Student: Which surface of the target does the binder cover? The target is cytidine deaminase from Methanospirillum lacunae: MPDQVSIEAQNNSYCPYSHFKVGAALLTANGAVFTGANVENVIYGSSVTAAEVAVYKAVSEGEQTFSAIAVMSSGGDFAYPCGSDRQKISEFGLDTRVVVSNGSEMKVTTIRDLLPNSFGPTDLA
The starting binder is a nanobody: QVQLQESGGGTVQPGGSLKLSCSAAPESFSSFQTIGWFRQAPGQEREFVAGILKGFGLTYYADSVKGRFTISRDNAMNAVYLQMNSVKAEDTAVYYCAARKDILSPGDEGGYDYWGQGTQVTVSS

The two are predicted to dock like this:
């Protein structure tokens, strides 16, 4: 149905160790949507988050201006981006909105609110 | 200047159905990222009913209407609908359409920039 859009990216999650599916959708300024799902590794430090995958897909396709990112899980808990993900998203702007949903509630904030006084690209000029 | 217009209100029996519509002019709903329905019963504060985030296709509902009401968009008709099924006496209220060009938590009443004048729904047996 062309006028219905849902974020089902978590269905493509690879999470055999935690069994916790997370999906993300990144909305760019041009209206494009890039999805991601978490990809776990037996070595925990090699795992990637749903938000990372979405950001990397967008950037690799030449999209560097973001409007919002949504992070969703099916488990009823909010799946906020971790601090590392917040920093990665902030590289492309602090006004990017962060939408988190637990299936029952939705909260909207910005990267600016999640990373007060953050170090960014303008700090290196 | 954007004007929102609700229609479709009226009297309905308990257990019945009613479909509300909201139109926008001169701009279309394609300009808005957040659209919501609110309602206000006599002597009560206005409360959130349902909302949609256009870019993500995400819909959210107040607990009191979840499973009974559906918000939807029709791009061809430039309209947003609230389908009200299995209505109850407690659903009697004036229903308001509201919109914002940016992403907003749909339940954040104070964040909406444009409001319709409302349409009365009366559930009576």

Tutor: The site spans several strands, nearby loops and a helical stretch near the N terminus. Every structure and effect here comes from computation, not measurement. Numbering is sequential along each chain, without an antibody scheme. Each mutant is built on and compared with the parent sequence, the best binder so far.

Student: How would you classify the predicted effect on affinity of Q33Y in CDR1, Y60E in CDR2 and I103E in CDR3?

Tutor: Detrimental. Neither the starting binder nor this mutant docks convincingly, so contacts cannot explain the drop. The starting sequence stays the parent.

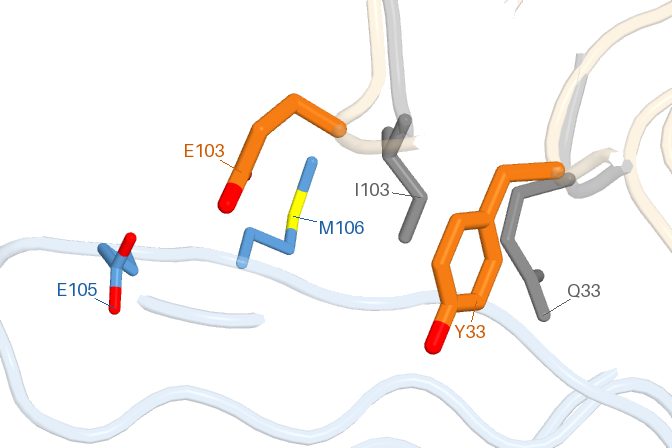
Binder mutations I103E and Q33Y near target E105 and M106, with old side chains gray, new ones orange and target residues blue. These views use one predicted model apiece and draw its polar contacts as dashes; a bond that most other predictions lack is treated as absent in the text.

Student: How is a mutant with F56Y in CDR2, plus D102S and I103H in CDR3, expected to bind?

Tutor: More weakly than the parent. Again neither has a reliable placement, and the three mutations cannot be separated.

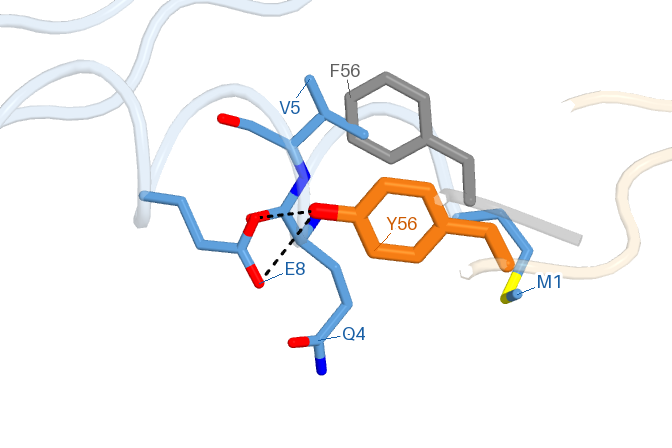
F56Y near target M1, Q4, V5 and E8.

Student: Does I103V alone sacrifice predicted binding strength?

Tutor: No, strength improves, and a defined pose emerges. V103 rests against target A68, R97 and V108, and its backbone hydrogen-bonds to R97. Valine keeps isoleucine's branched, nonpolar character with one carbon fewer, which may fit this spot better. I103V joins the parent sequence.

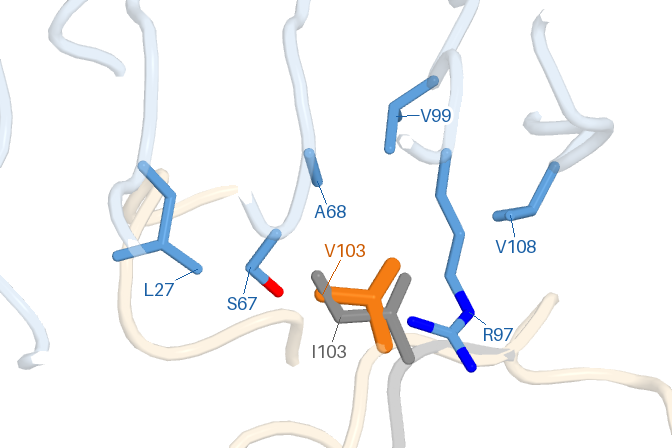
I103V with target A68, R97, V108 and their neighbors.

Student: Does F56D reduce the modelled affinity?

Tutor: Yes, greatly. The parent's F56 lies among target A25, L27, A68, I69, A70 and V99, with a backbone hydrogen bond to V5. The mutant has no dependable pose. Burying a charged aspartate in such an oily patch would probably be costly.

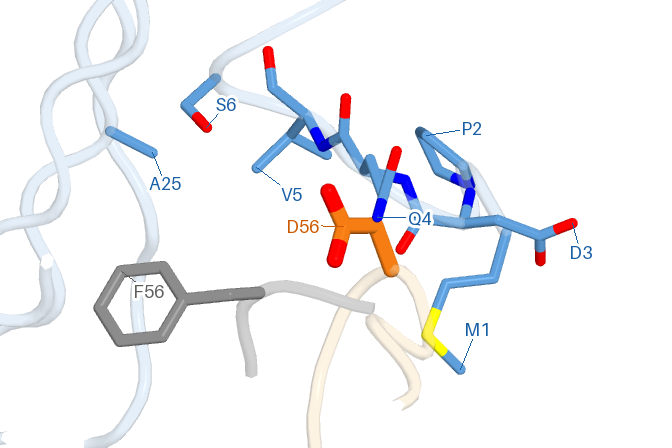
F56D beside target M1 through S6 and A25.

Student: Is G57I, in CDR2, predicted to make the binder stickier?

Tutor: No, much less sticky. G57 only grazes target P2, D3 and Q4, yet isoleucine leaves the docking uncertain. Glycine may be needed for its small size or for backbone angles that other residues resist.

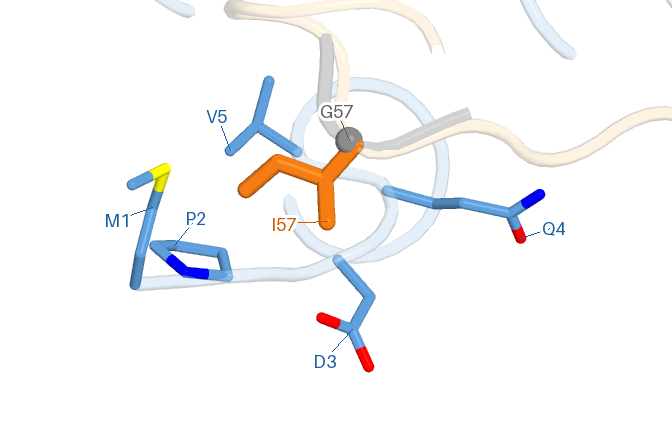
G57I beside target M1 through V5.

Student: Are F56Y, T59I and Y60E, all in CDR2, predicted to be enhancing, neutral or detrimental together?

Tutor: Strongly detrimental, and the model can no longer place the binder reliably. In the parent, F56 fills the nonpolar patch, T59 brushes target Q4 and M106, and Y60 leans on target S104, E105 and M106. A buried hydroxyl at 56, or a glutamate beside target E105, could each hurt, but neither is isolated.

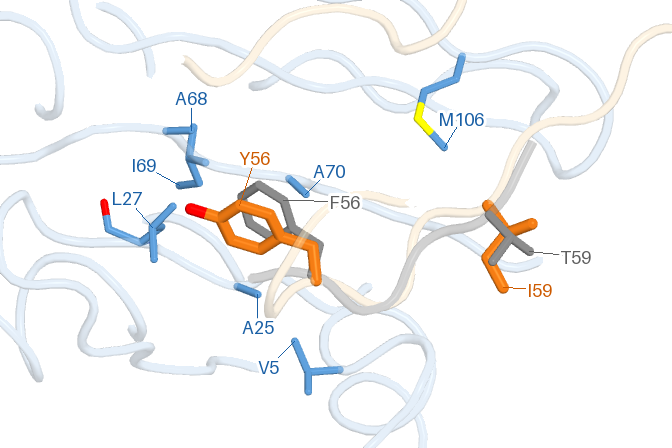
F56Y and T59I with target V5, A25, L27, A68 through A70 and M106.

Student: How does L53I, in CDR2, compare with the parent in predicted binding?

Tutor: It binds about the same. L53 touches target V99 and M106, while isoleucine keeps only V99. A similarly sized hydrophobic side chain seems sufficient, and the parent keeps leucine.

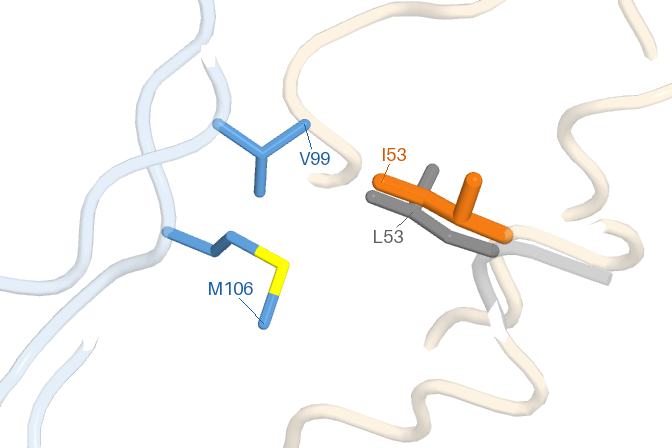
L53I with target V99 and M106.

Student: Does S105F, in CDR3, cost any predicted strength?

Tutor: No, strength improves greatly. Serine touches target V108 and hydrogen-bonds to its backbone. Phenylalanine gives up that bond but covers both M106 and V108, and burying these nonpolar side chains plausibly outweighs the loss. Binder framework residue K66 also gains a hydrogen bond to the target S104 backbone, while binder F56, Y60 and V103 lose touch with target V99, S104 and V108, respectively. S105F is carried forward.

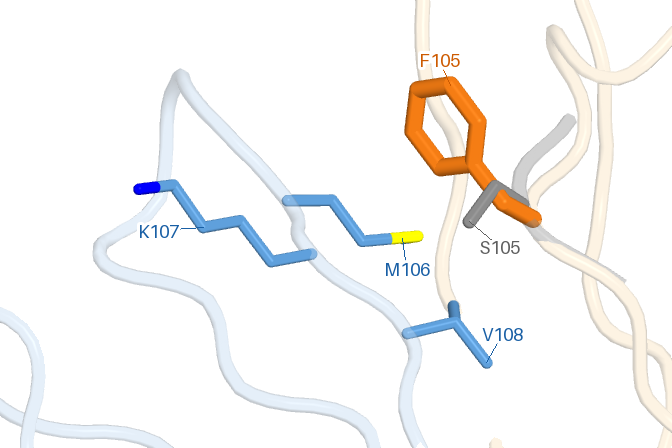
S105F with target M106, K107 and V108.

Student: Does L104R, in CDR3, lower the computed affinity?

Tutor: No, it stays about level. Leucine just skims target V108, whereas arginine lies against target R97, bringing two positive charges close. Binder R73 meanwhile gains a salt bridge to target D3. These effects may cancel, and the parent is unchanged.

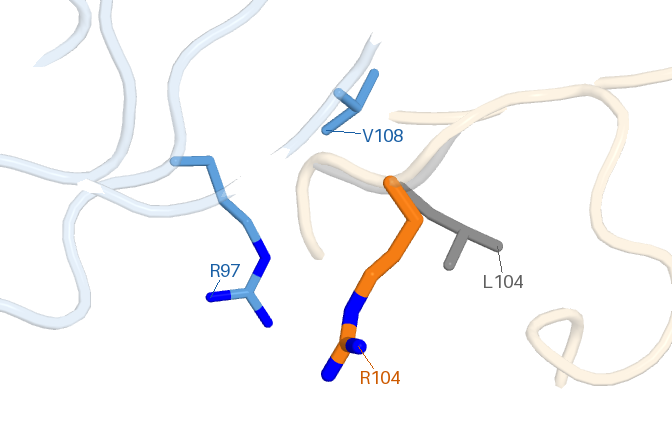
L104R with target R97 and V108.

Student: Are Q33V, Y60M and P106W, one in each CDR, expected to make the binder stickier?

Tutor: No, far less sticky, with no settled pose. In the parent, Q33 meets target L27, Y60 meets target E105 and M106, and P106 also meets M106. Tryptophan might crowd the space that proline occupies, though any of the three could be responsible.

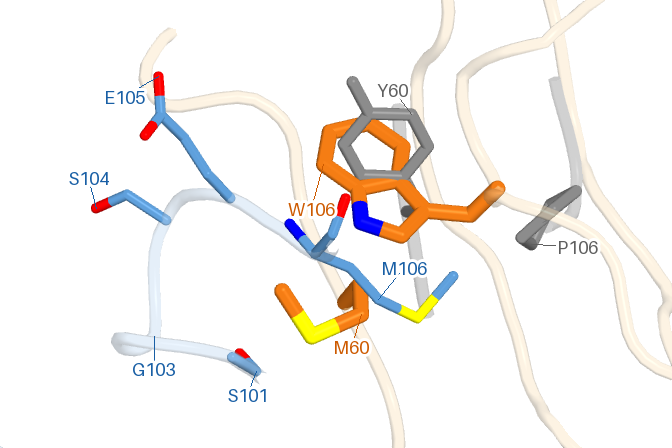
Y60M and P106W with target S101 and G103 through M106.

Student: How would you classify the predicted effect of L53P?

Tutor: Strongly detrimental. Leucine's packing against target V99 and M106 gives way to an uncertain pose. Since isoleucine is tolerated, proline probably offers too little nonpolar reach or distorts the CDR2 backbone.

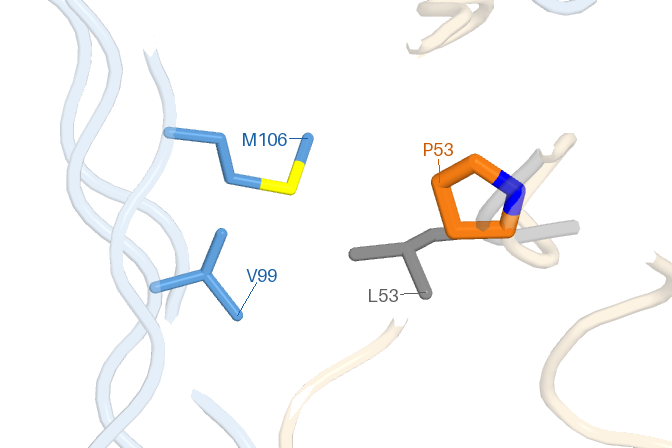
L53P with target V99 and M106.

Student: How is a mutant with R100D, L104Y and G107P, all in CDR3, expected to bind?

Tutor: Much more weakly than the parent. R100D removes a positive charge near target R97, but the aspartate finds no stable partner. Y104 only skims target R97 and V108, position 107 makes no lasting contact either way, and binder K66 loses its bond to target S104. These shifts hardly explain so large a drop, so a disturbed loop shape is one possibility.

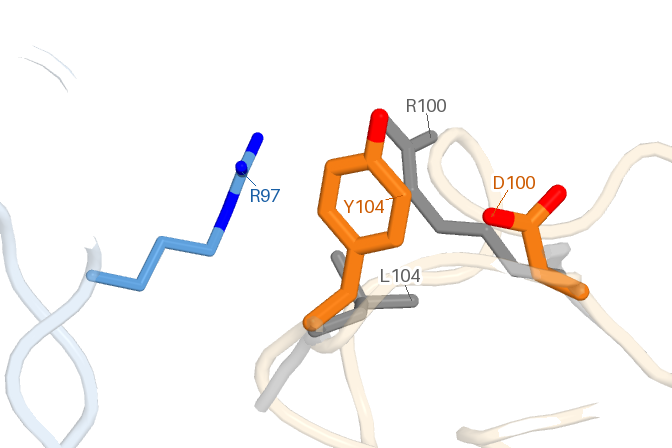
L104Y and R100D near target R97.

Student: Does F56V sacrifice predicted strength?

Tutor: Yes, a great deal, and the docking becomes unreliable. Valine is nonpolar, but probably too short to span target A25, L27, A68, I69 and A70 as the ring does. Taken with F56D, this suggests that the patch needs both bulk and hydrophobicity.

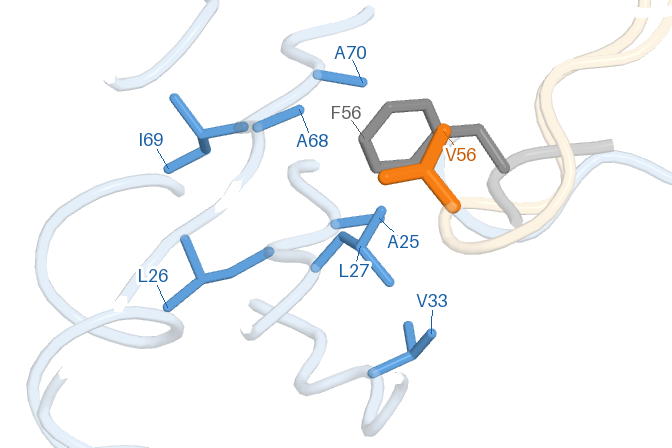
F56V with target A25 through L27, V33 and A68 through A70.

Student: Do L53N, G57L and L58I, all in CDR2, reduce the modelled affinity?

Tutor: Yes, sharply, leaving no trustworthy pose. In this parent, L53 contacts target V99 and M106, G57 forms a backbone hydrogen bond with target D3, and L58 contacts target M72 and M106. Losing glycine again fits the G57I result, but polar asparagine at 53 or altered branching at 58 could also matter.

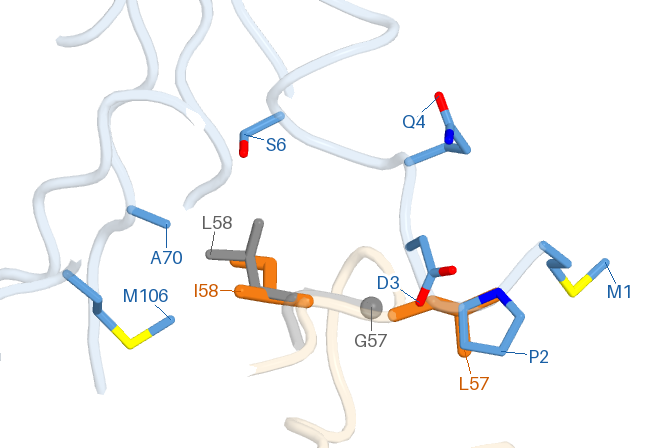
L58I and G57L with target M1 through Q4, S6, A70 and M106.

Student: Is Y60F predicted to make the binder stickier?

Tutor: No, less sticky. Both rings sit against target E105 and M106, so the contacts do not explain the difference. Tyrosine's hydroxyl may simply suit this partly polar edge.

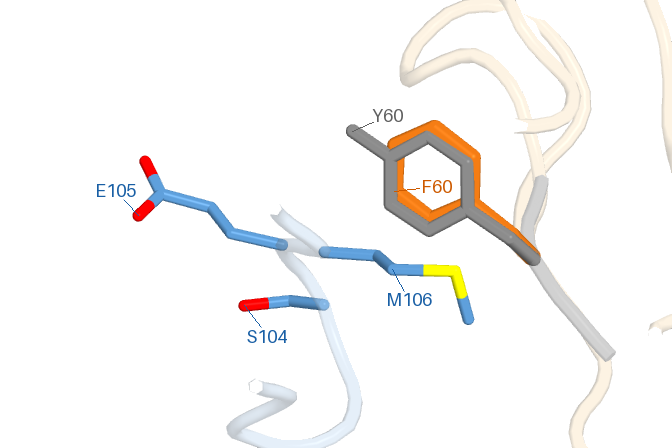
Y60F with target S104, E105 and M106.

Student: What is the predicted effect of K54W and G55A in CDR2, together with L104R?

Tutor: Enhancing. G55 only brushes target V5 and V33, whereas alanine, with its added methyl, nestles against target L27. Neither lysine nor tryptophan at 54 holds a lasting contact, and R104 again lies along target R97. Binder L58 loses target M106, and binder R100 is no longer near R97. L104R alone is about neutral, which points toward the CDR2 pair without singling out either. All three enter the parent sequence.

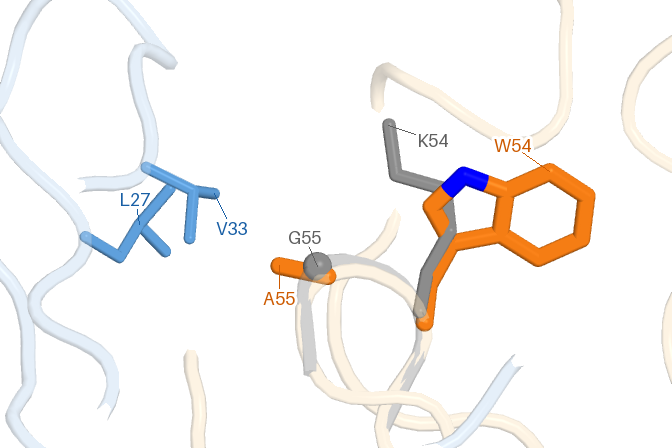
G55A and K54W with target L27 and V33.

Student: How is a mutant with A55G, V103P and R104L expected to bind?

Tutor: Far more weakly than the parent, with no clear pose. It removes the methyl beside target L27, the valine against A68 and R97, and the arginine along R97. An earlier parent docks with G55 and L104, so proline is a reasonable suspect, though it is not isolated and W54 is now present.

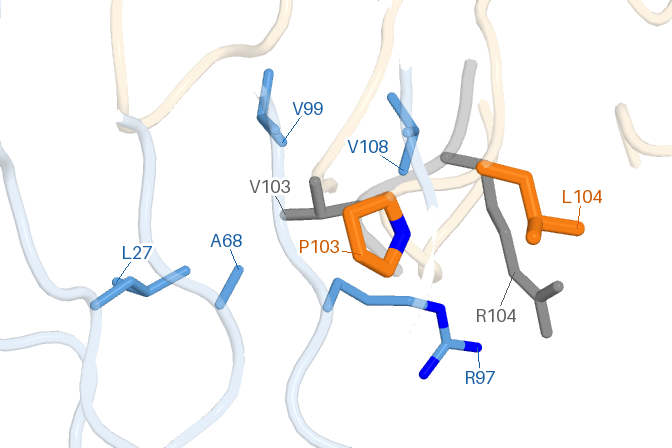
V103P and R104L with target L27, A68, R97, V99 and V108.

Student: Do F56W and L58M in CDR2, with F105Y in CDR3, sacrifice predicted strength?

Tutor: Yes, heavily. W56 keeps the nonpolar patch, adds target V99, hydrogen-bonds to the A25 backbone and shifts its own backbone bond from V5 to Q4. Position 58 moves from target Q4 to V99, S101 and M106. Y105 keeps target V108 but loses M106. Binder K66 loses a salt bridge to target E105, although binder D63 also escapes that residue's like charge. The larger ring may displace the loop, but no mutation can be blamed alone. Extra contacts need not mean a better fit.

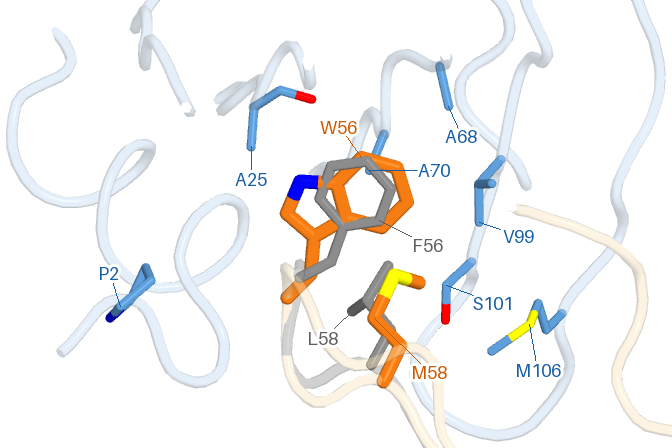
F56W and L58M with target P2, A25, A68, A70, V99, S101 and M106.

Student: Which design is best overall?

Tutor: The parent carrying K54W, G55A, I103V, L104R and S105F. It is predicted to bind far better than the start, with moderate confidence in its interface. Its sequence is: QVQLQESGGGTVQPGGSLKLSCSAAPESFSSFQTIGWFRQAPGQEREFVAGILWAFGLTYYADSVKGRFTISRDNAMNAVYLQMNSVKAEDTAVYYCAARKDVRFPGDEGGYDYWGQGTQVTVSS

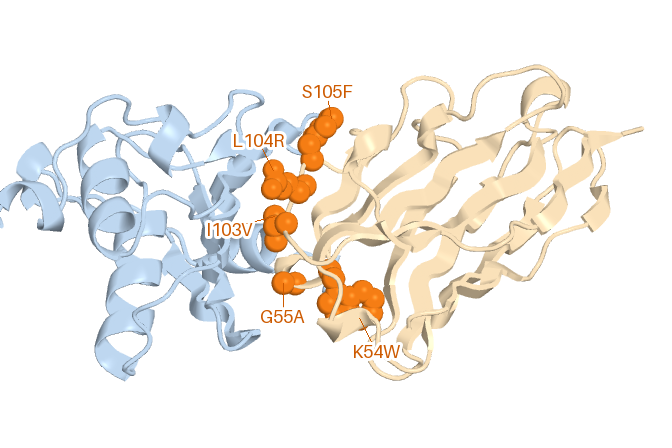
The final complex, with the target pale blue, the binder pale orange and side chains that differ from the start as orange spheres.

Student: So what does this target want from a binder?

Tutor: The predictions favor well-fitted nonpolar side chains on its strands. In CDR2, that means phenylalanine at 56 over target A25, L27 and A68 through A70, leucine or isoleucine at 53 against V99, glycine at 57, and tyrosine at 60 beside E105 and M106. Alanine at 55 against target L27 looks useful, though it is favored only in combination.

In CDR3, they favor valine at 103 against target A68 and R97, and phenylalanine at 105 across target M106 and V108. Position 104 accepts leucine or arginine. Around the edge, binder D102 and K66 form salt bridges with target R97 and E105, although their contributions are not isolated.

They disfavor a charged or smaller side chain at 56, bulk at 57, proline at 53 and loss of the hydroxyl at 60. Tyrosine or tryptophan at 56 and proline within CDR3 at 103 or 107 also call for caution, though that evidence comes only from combined mutations.